# Side-chain replacements in a minibinder against a DNA-deoxyinosine glycosylase

The target was DNA-deoxyinosine glycosylase from a Tissierellia bacterium.

Target sequence: MTDHEKLDHGFGPFIPEHPKYLFLGTFPSVKSREQQFYYGHPQNIFWRLLADIFQDDRPESLAQKKAFLAKHGVAVYDVIESCEIIGSSDSSIRNIVPTDIESLVQAHGIERIIVNGRLAEKIFHQYHPKLKAYYVPSSSPANAAMTYDTKLKQWTKAVLGEDHD

Starting binder sequence: QLSPEEREERANELEDQTERAFDGSTRALEELAEEIREFIREVSGDRGIRHQLLLFLYFLESELEERRARAAASQ

Backbone model:
């Protein structure tokens, strides 16, 4: 092996005192690593979506975001805990270590798992086939193939359930 | 050449395409995987962007392998 990099999550989960929901992405983005917190890209609509779902003000500062998550019982993490990158010119991912979601859910009494995006969903089902999770279309900043209102409807159903009207 | 902001925007675009590609054809996955490989070479000096793209590629290639195995088993 000429080159070998270990890439850890870097900042771990955010778990409020009384979690109800667990939102899972794939692994920290460049922006999340820079900010050492989740969903920090200005164009990521995670905070806008949750503010609309919970009918609350959109948090802006890190302190407001943490208080917002705690107020609404929202834990945040990712489905990958670490991986290795091997090679120099033709690098490849090796040794994916999935997050131990089973232990996290049991330790904190999390009621509902939401996977943010198809990639997180695929990884979640690969490593946690016996756990139930609810898929939502990704909040990440990208070309909007899906309208905000359509995403909000799907996110609302996943977070609040079908009976919520 | 792309600025750091333009690289991030392109990586976000490729993430969105990856999200949609899992619902698409095997050919669409193959074409996207090749596009990502090409971009990795262009951004080799940007470790953060490179790491994101390598993850997308890993799971796209994993899905392709699963599809090929299912196709082979049905023969």

All structures and changes in binding described here were predicted by computation, and none was observed experimentally.

## L to H at position 55

Replacing L with H at position 55, in the binder's third helix, gave a mutant that scored below the starting design. Leucine had rested against target F27 and I93, whereas histidine reached only F27, and smaller contacts shifted elsewhere. A polar ring was probably a poor match for this hydrophobic patch. The starting design remained the current lead.

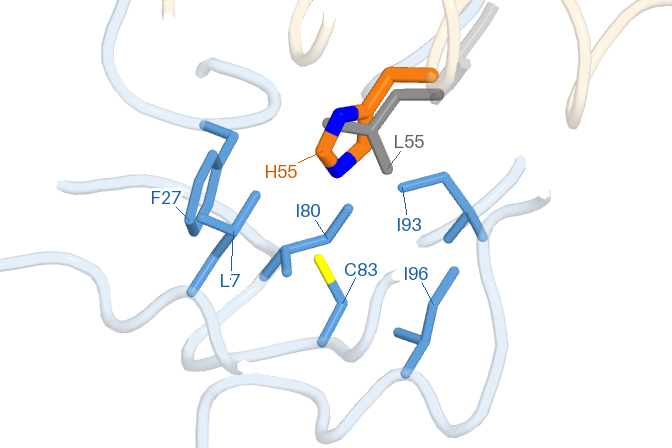
L to H at position 55 near target F27 and I93, with the old side chain gray, the new one orange and target residues blue. These views use one predicted model apiece and draw its polar contacts as dashes; some don't hold up in repeat predictions, and the text doesn't count them.

## H to R at position 51

With H changed to R at position 51, also in helix 3, computed binding was essentially unchanged. Histidine's hydrogen bond to target E5 became a salt bridge, and contacts with target L7 and I85 persisted. Either side chain could apparently serve both the acid and its nonpolar neighbors. H51 was retained.

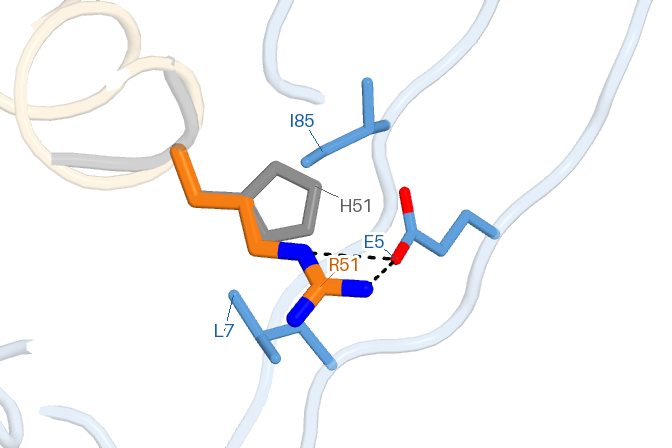
H to R at position 51, with target E5, L7 and I85.

## E to W at position 19 and Y to G at position 58

The mutant combining E to W at position 19 (helix 1) with Y to G at position 58 (helix 3) ranked far lower than the current lead and could not be placed reliably on the target. E19 had lain against target G117, R118 and S138, hydrogen bonding to the backbone of R118 and L119. Y58 had covered target I93 and I96. Tryptophan cannot accept such bonds and glycine has no side chain, so either replacement could have been responsible.

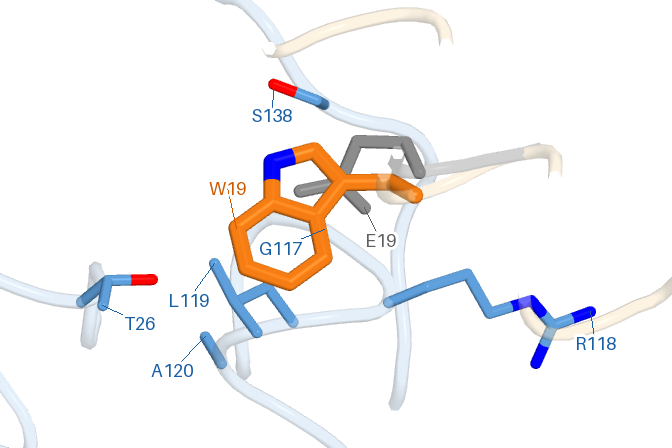
E to W at position 19, overlaid on the earlier design's pose, near target G117, R118, L119 and S138.

## N to P at position 12

Computed binding went down when N was replaced by P at position 12, in helix 1. Asparagine had touched target P141, but proline made no persistent contact, and binder E19 lost target S138. Proline lacks the amide hydrogen needed for helical hydrogen bonding, so it may have disturbed the helix.

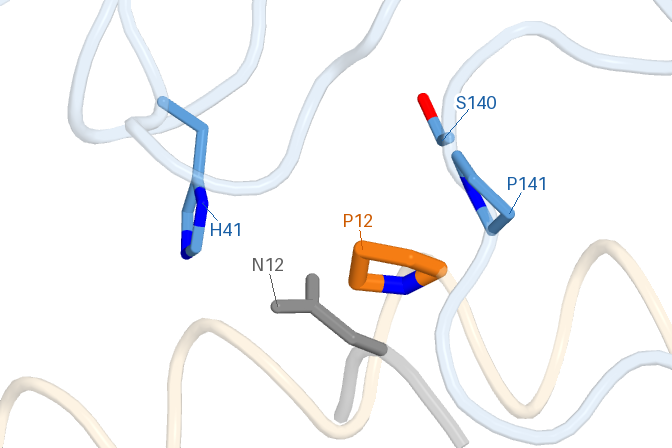
N to P at position 12, with target H41, S140 and P141.

## F to V at position 59

The replacement of F with V at position 59, in helix 3, scored above the current lead. Phenylalanine had contacted target I80, I96, L119 and I123. Valine kept the last two and added K122.

In helix 1, binder T18 and E19 gained side-chain contact with target L119, and binder E15 formed a hydrogen bond to target S140. Binder F22 lost L119, while binder Q52 lost target S29 and its bond to the V30 backbone. The smaller side chain may have let the helices settle more favorably around L119. This mutant became the current lead.

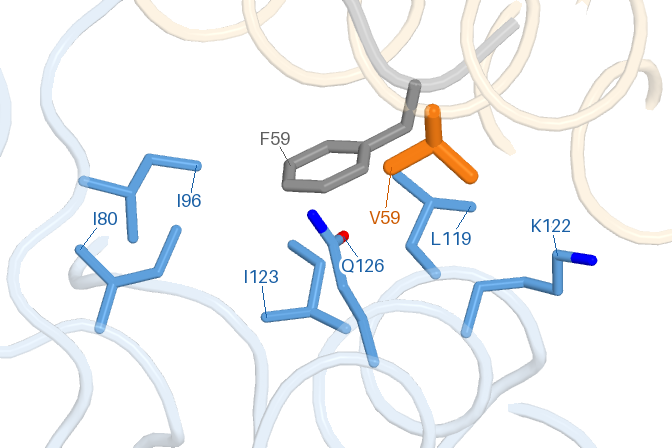
F to V at position 59, among target I80, I96, L119, K122 and I123.

## R to N at position 50 and E to W at position 66

Two replacements in helix 3, R to N at position 50 and E to W at position 66, together ranked lower than the current lead. R50 had formed a salt bridge with target E5, and E66 another with target K122. Neither new residue held a lasting contact, and binder E19 lost some of its packing. The missing charge pairs offered a plausible explanation, although this mutant could not separate them.

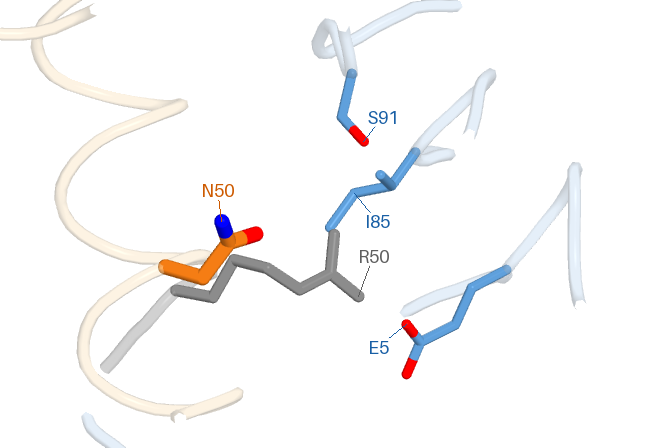
R to N at position 50, with target E5, I85 and S91.

## D to Q at position 16

Changing D to Q at position 16, in helix 1, left the ranking about the same. In the current lead, aspartate hydrogen bonded to target N143, whereas glutamine only grazed the loop at S138, S140, P141 and A144. Binder Q52 regained target S29 and V30, and binder N12 lost P141. The N143 bond appeared dispensable, but D16 stayed.

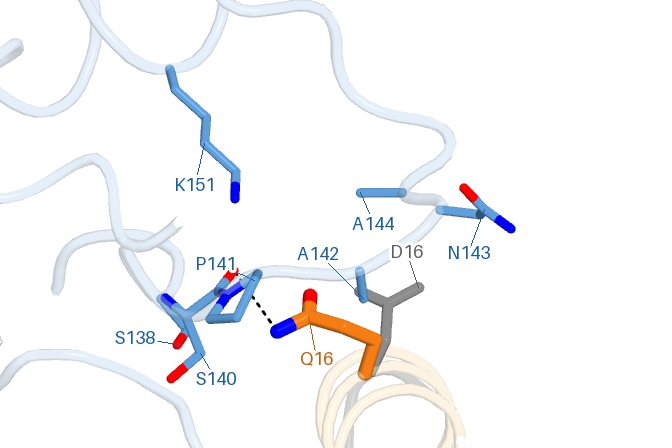
D to Q at position 16, beside the target loop containing S138, S140, P141, N143 and A144.

## E to L at position 15

A mutant with E changed to L at position 15, in helix 1, scored level with the current lead and was not adopted. It traded a hydrogen bond to target S140 for nonpolar contact with target L119, while binder E19 lost its packing against that same leucine. The gain and losses may have canceled.

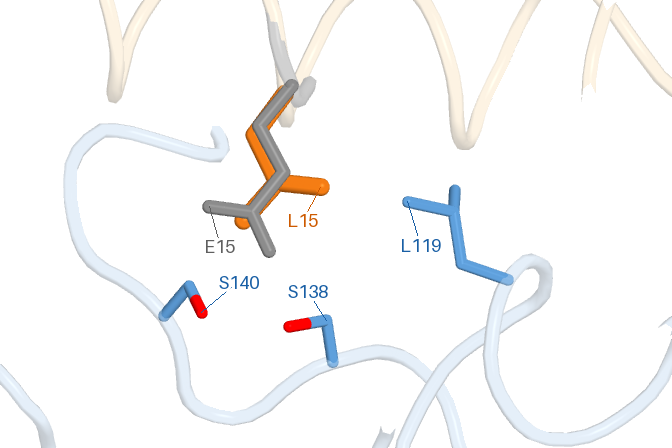
E to L at position 15, with target L119, S138 and S140.

## N to D at position 12 and L to I at position 54

Computed binding held steady with N to D at position 12 and L to I at position 54, and neither was kept. Aspartate gave up target P141 and only brushed H41 and A142. Isoleucine, in helix 3, preserved leucine's contacts with target I85, S91 and I93 and added S92. Helix 1 also lost hydrogen bonds to target H41 and S140, suggesting that these contributed little.

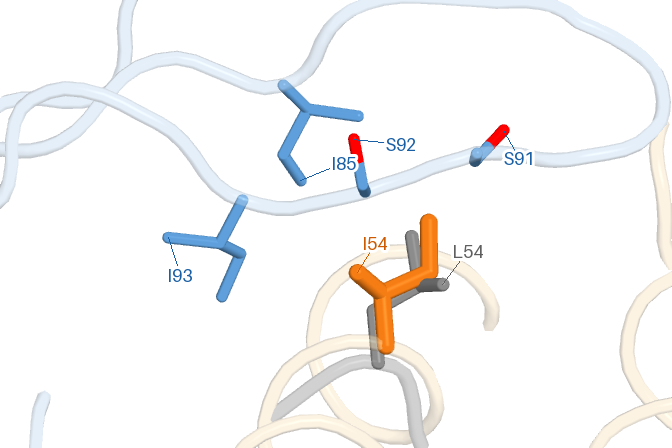
L to I at position 54, with target I85, S91, S92 and I93.

## E to L at position 19 and L to Q at position 55

Pairing E to L at position 19 with L to Q at position 55 sent computed binding sharply down, and the prediction yielded no dependable binding arrangement. Leucine could not reproduce glutamate's hydrogen bonds to the target backbone at R118 and L119, while glutamine put a polar amide where leucine had met target I93. Both were plausible mismatches, and their shares were unresolved.

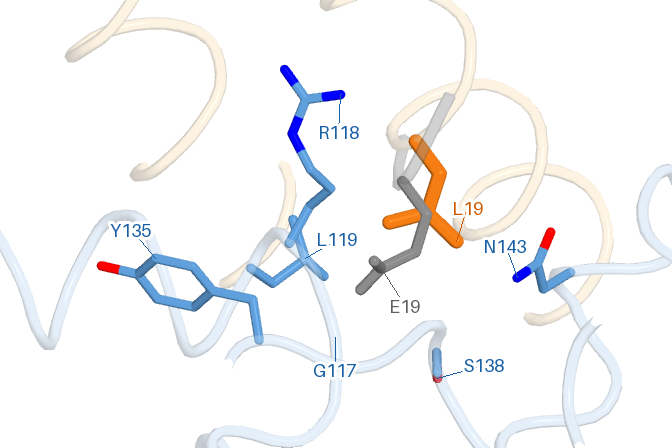
E to L at position 19, near target G117, R118, L119 and S138.

## L to Y at position 55

The single replacement of L with Y at position 55 scored far below the current lead. Leucine touched only target I93 in that design, while tyrosine reached T26, F27, I80 and I93. The wider contact did not explain the decline. As with histidine, a ring bearing a polar group may have been too bulky or too costly to bury here.

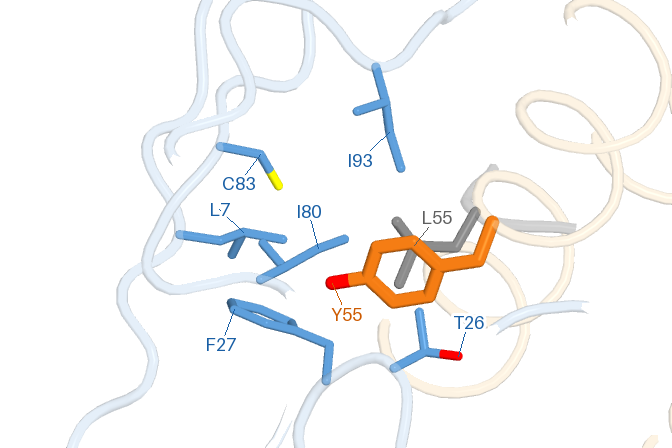
L to Y at position 55, among target T26, F27, I80 and I93.

## Q to E at position 52

Replacing Q with E at position 52, in helix 3, made no appreciable difference to the ranking. Glutamine had only skimmed target V30, and glutamate hydrogen bonded to its backbone. This bond had come and gone in earlier mutants without tracking the outcome, so it was probably of minor value. Q52 was retained.

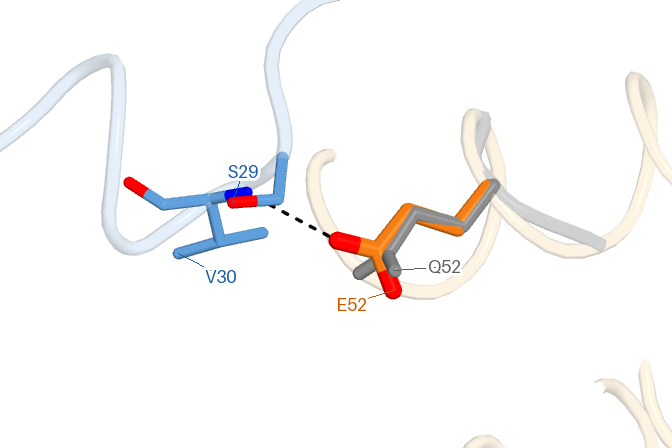
Q to E at position 52, with target S29 and V30.

## L to I at position 54

On its own, L to I at position 54 ranked alongside the current lead and was not carried forward. Isoleucine again added target S92 to the contacts with I85, S91 and I93. Binder Q52 recovered target S29 and V30, and binder N12 lost P141. This surface seemed to accept either aliphatic shape.

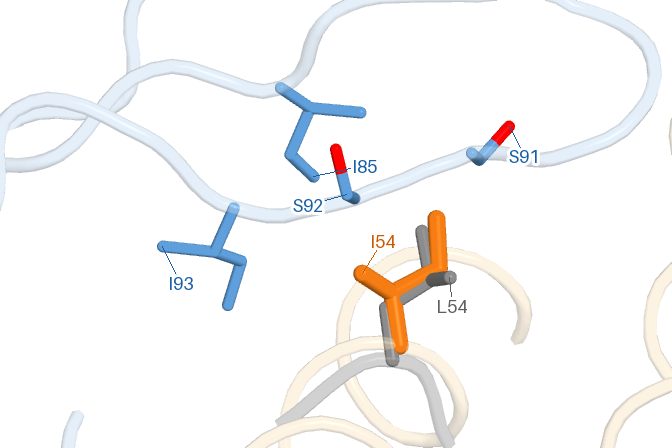
L to I at position 54 as a single replacement, with target I85, S91, S92 and I93.

## E to N at position 66

Computed binding scarcely moved when E became N at position 66. The salt bridge to target K122 disappeared, and asparagine found no stable partner. That bridge thus seemed expendable, pointing to the loss of R50 or the added tryptophan as the cause of the earlier double mutant's decline. E66 stayed in the current lead.

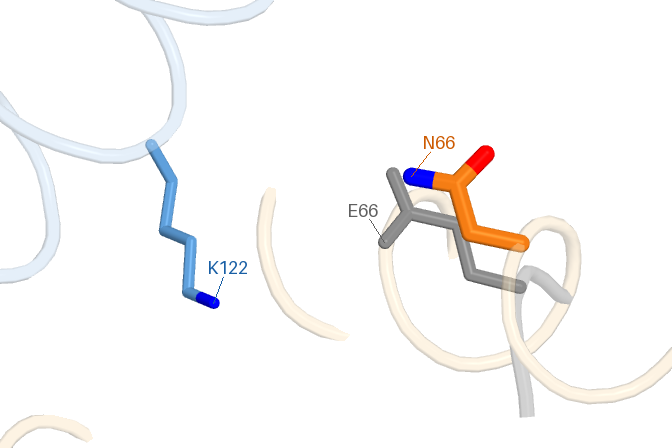
E to N at position 66, with target K122.

## E to S at position 8 and Y to V at position 58

The combination of E to S at position 8 (helix 1) and Y to V at position 58 scored below the current lead. Serine lost glutamate's hydrogen bond to target H41, retaining only slight contact. Valine still met target I93 and I96 but lacked tyrosine's hydrogen bond to Q126. The H41 bond had vanished once before without penalty, which made position 58 the likelier cause, though it was not isolated.

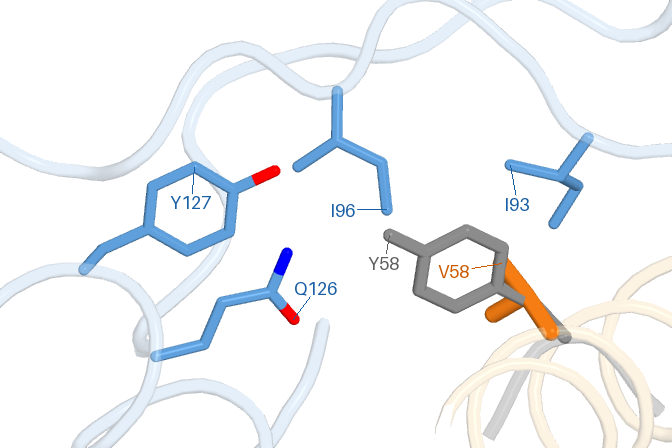
Y to V at position 58, with target I93, I96, Q126 and Y127.

## E to H at position 19 and Y to I at position 58

With E to H at position 19 and Y to I at position 58, the mutant ranked far lower. Histidine stayed near target G117, L119 and S138 but formed neither backbone hydrogen bond. Isoleucine kept target I96 and lost I93 and Q126. Helix 1 also let go of target P141 and A145. Either replacement, or both, could have loosened the interface.

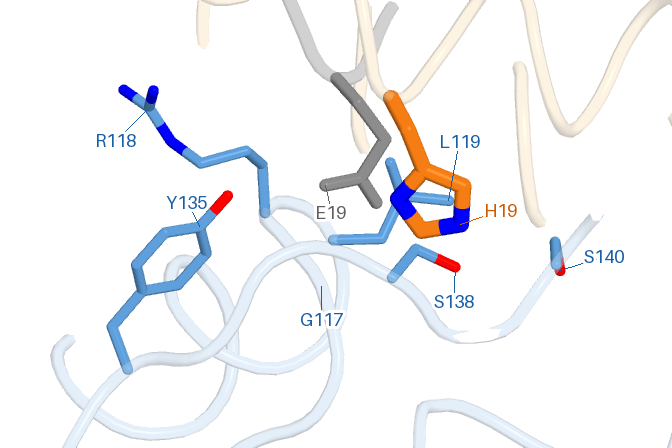
E to H at position 19, near target G117, R118, L119 and S138.

## F to Y at position 56

The mutant carrying F to Y at position 56, in helix 3, scored much like the current lead and was set aside. Both rings lay against target L119, and binder Q52 regained target S29 and V30. The added hydroxyl found no target partner and was apparently just tolerated.

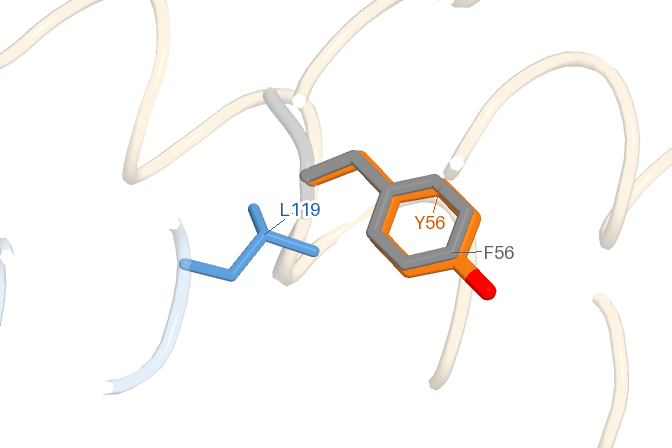
F to Y at position 56, with target L119.

## F to M at position 22 and L to I at position 55

Computed binding went up with F to M at position 22 (helix 1) and L to I at position 55. Methionine preserved phenylalanine's contacts with target R118 and K122, while isoleucine reached target F27 as well as I93. Binder I49 gained target V30 and Q52 re-engaged S29 and V30, although helix 1 lost target S140 and A145.

A compact, branched side chain may have suited the F27 patch, and flexible methionine the long target side chains, but neither replacement could be credited alone. Both were carried into the new current lead.

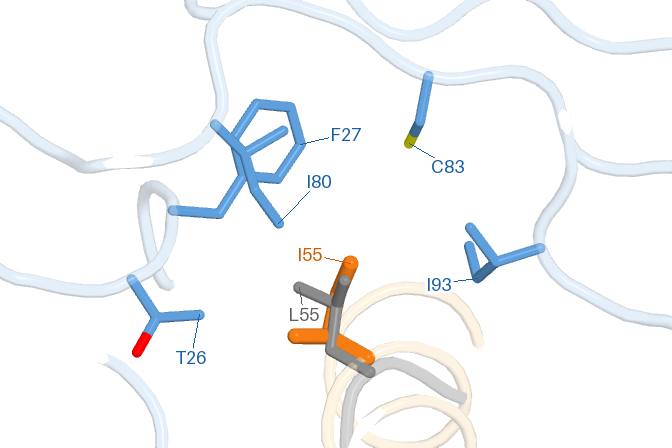
L to I at position 55, among target T26, F27, I80 and I93.

## N to A at position 12 and E to Q at position 19

The ranking stayed about the same after N to A at position 12 and E to Q at position 19, and neither was adopted. Alanine lost target P141 and made only faint contact with A142. Glutamine kept glutamate's packing and its hydrogen bond to the target R118 backbone, but not the bond to L119. Binder E8 also approached the like-charged target E34. Shape and hydrogen bonding may therefore have mattered more than charge at position 19.

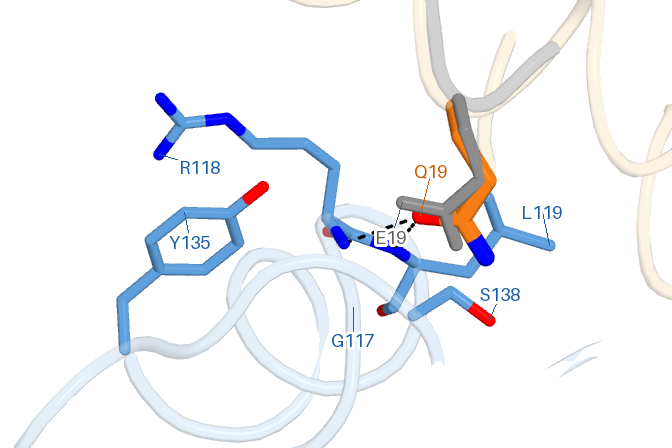
E to Q at position 19, near target G117, R118, L119 and S138.

## Final design and the target's preferences

The best design carried F to M at position 22, L to I at position 55 and F to V at position 59. It ranked far higher than the starting design, and its interface was predicted with confidence.

Final binder sequence: QLSPEEREERANELEDQTERAMDGSTRALEELAEEIREFIREVSGDRGIRHQLLIFLYVLESELEERRARAAASQ

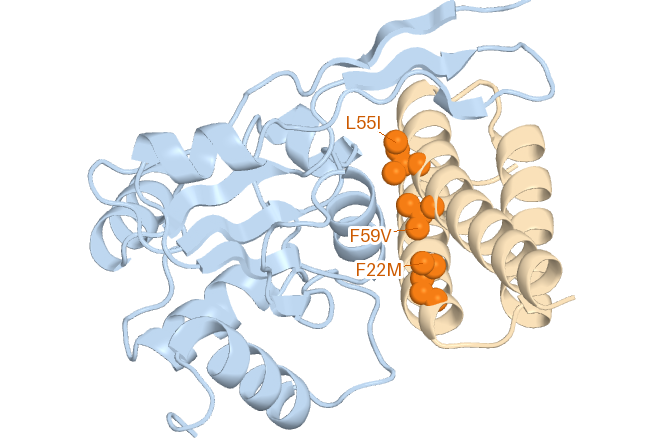
The final complex, with the target pale blue, the binder pale orange and side chains that differ from the start as orange spheres.

The predictions favored a nonpolar face on binder helix 3: leucine or isoleucine at 54 against target I85 and I93, a compact aliphatic residue at 55 against F27 and I93, either F or Y at 56 against L119, and valine rather than phenylalanine at 59 against L119 and I123. Tyrosine at 58, over target I93 and I96, appeared worth keeping, although it was only replaced in double mutants.

In helix 1, they favored glutamate, or possibly glutamine, at 19 to accept hydrogen bonds from the target backbone around R118. Methionine at 22 accompanied a computed gain. Binder R47, R50 and H51 complemented target E5, while D23 and E63 paired with target R118 and K122, though of these only position 51 was varied alone. Positions 15, 16, 52 and 66 tolerated the single replacements tried.

The predictions argued against proline at 12 and polar or bulky rings at 55 and, on evidence from double mutants only, against W, L or H at 19 and smaller side chains at 58.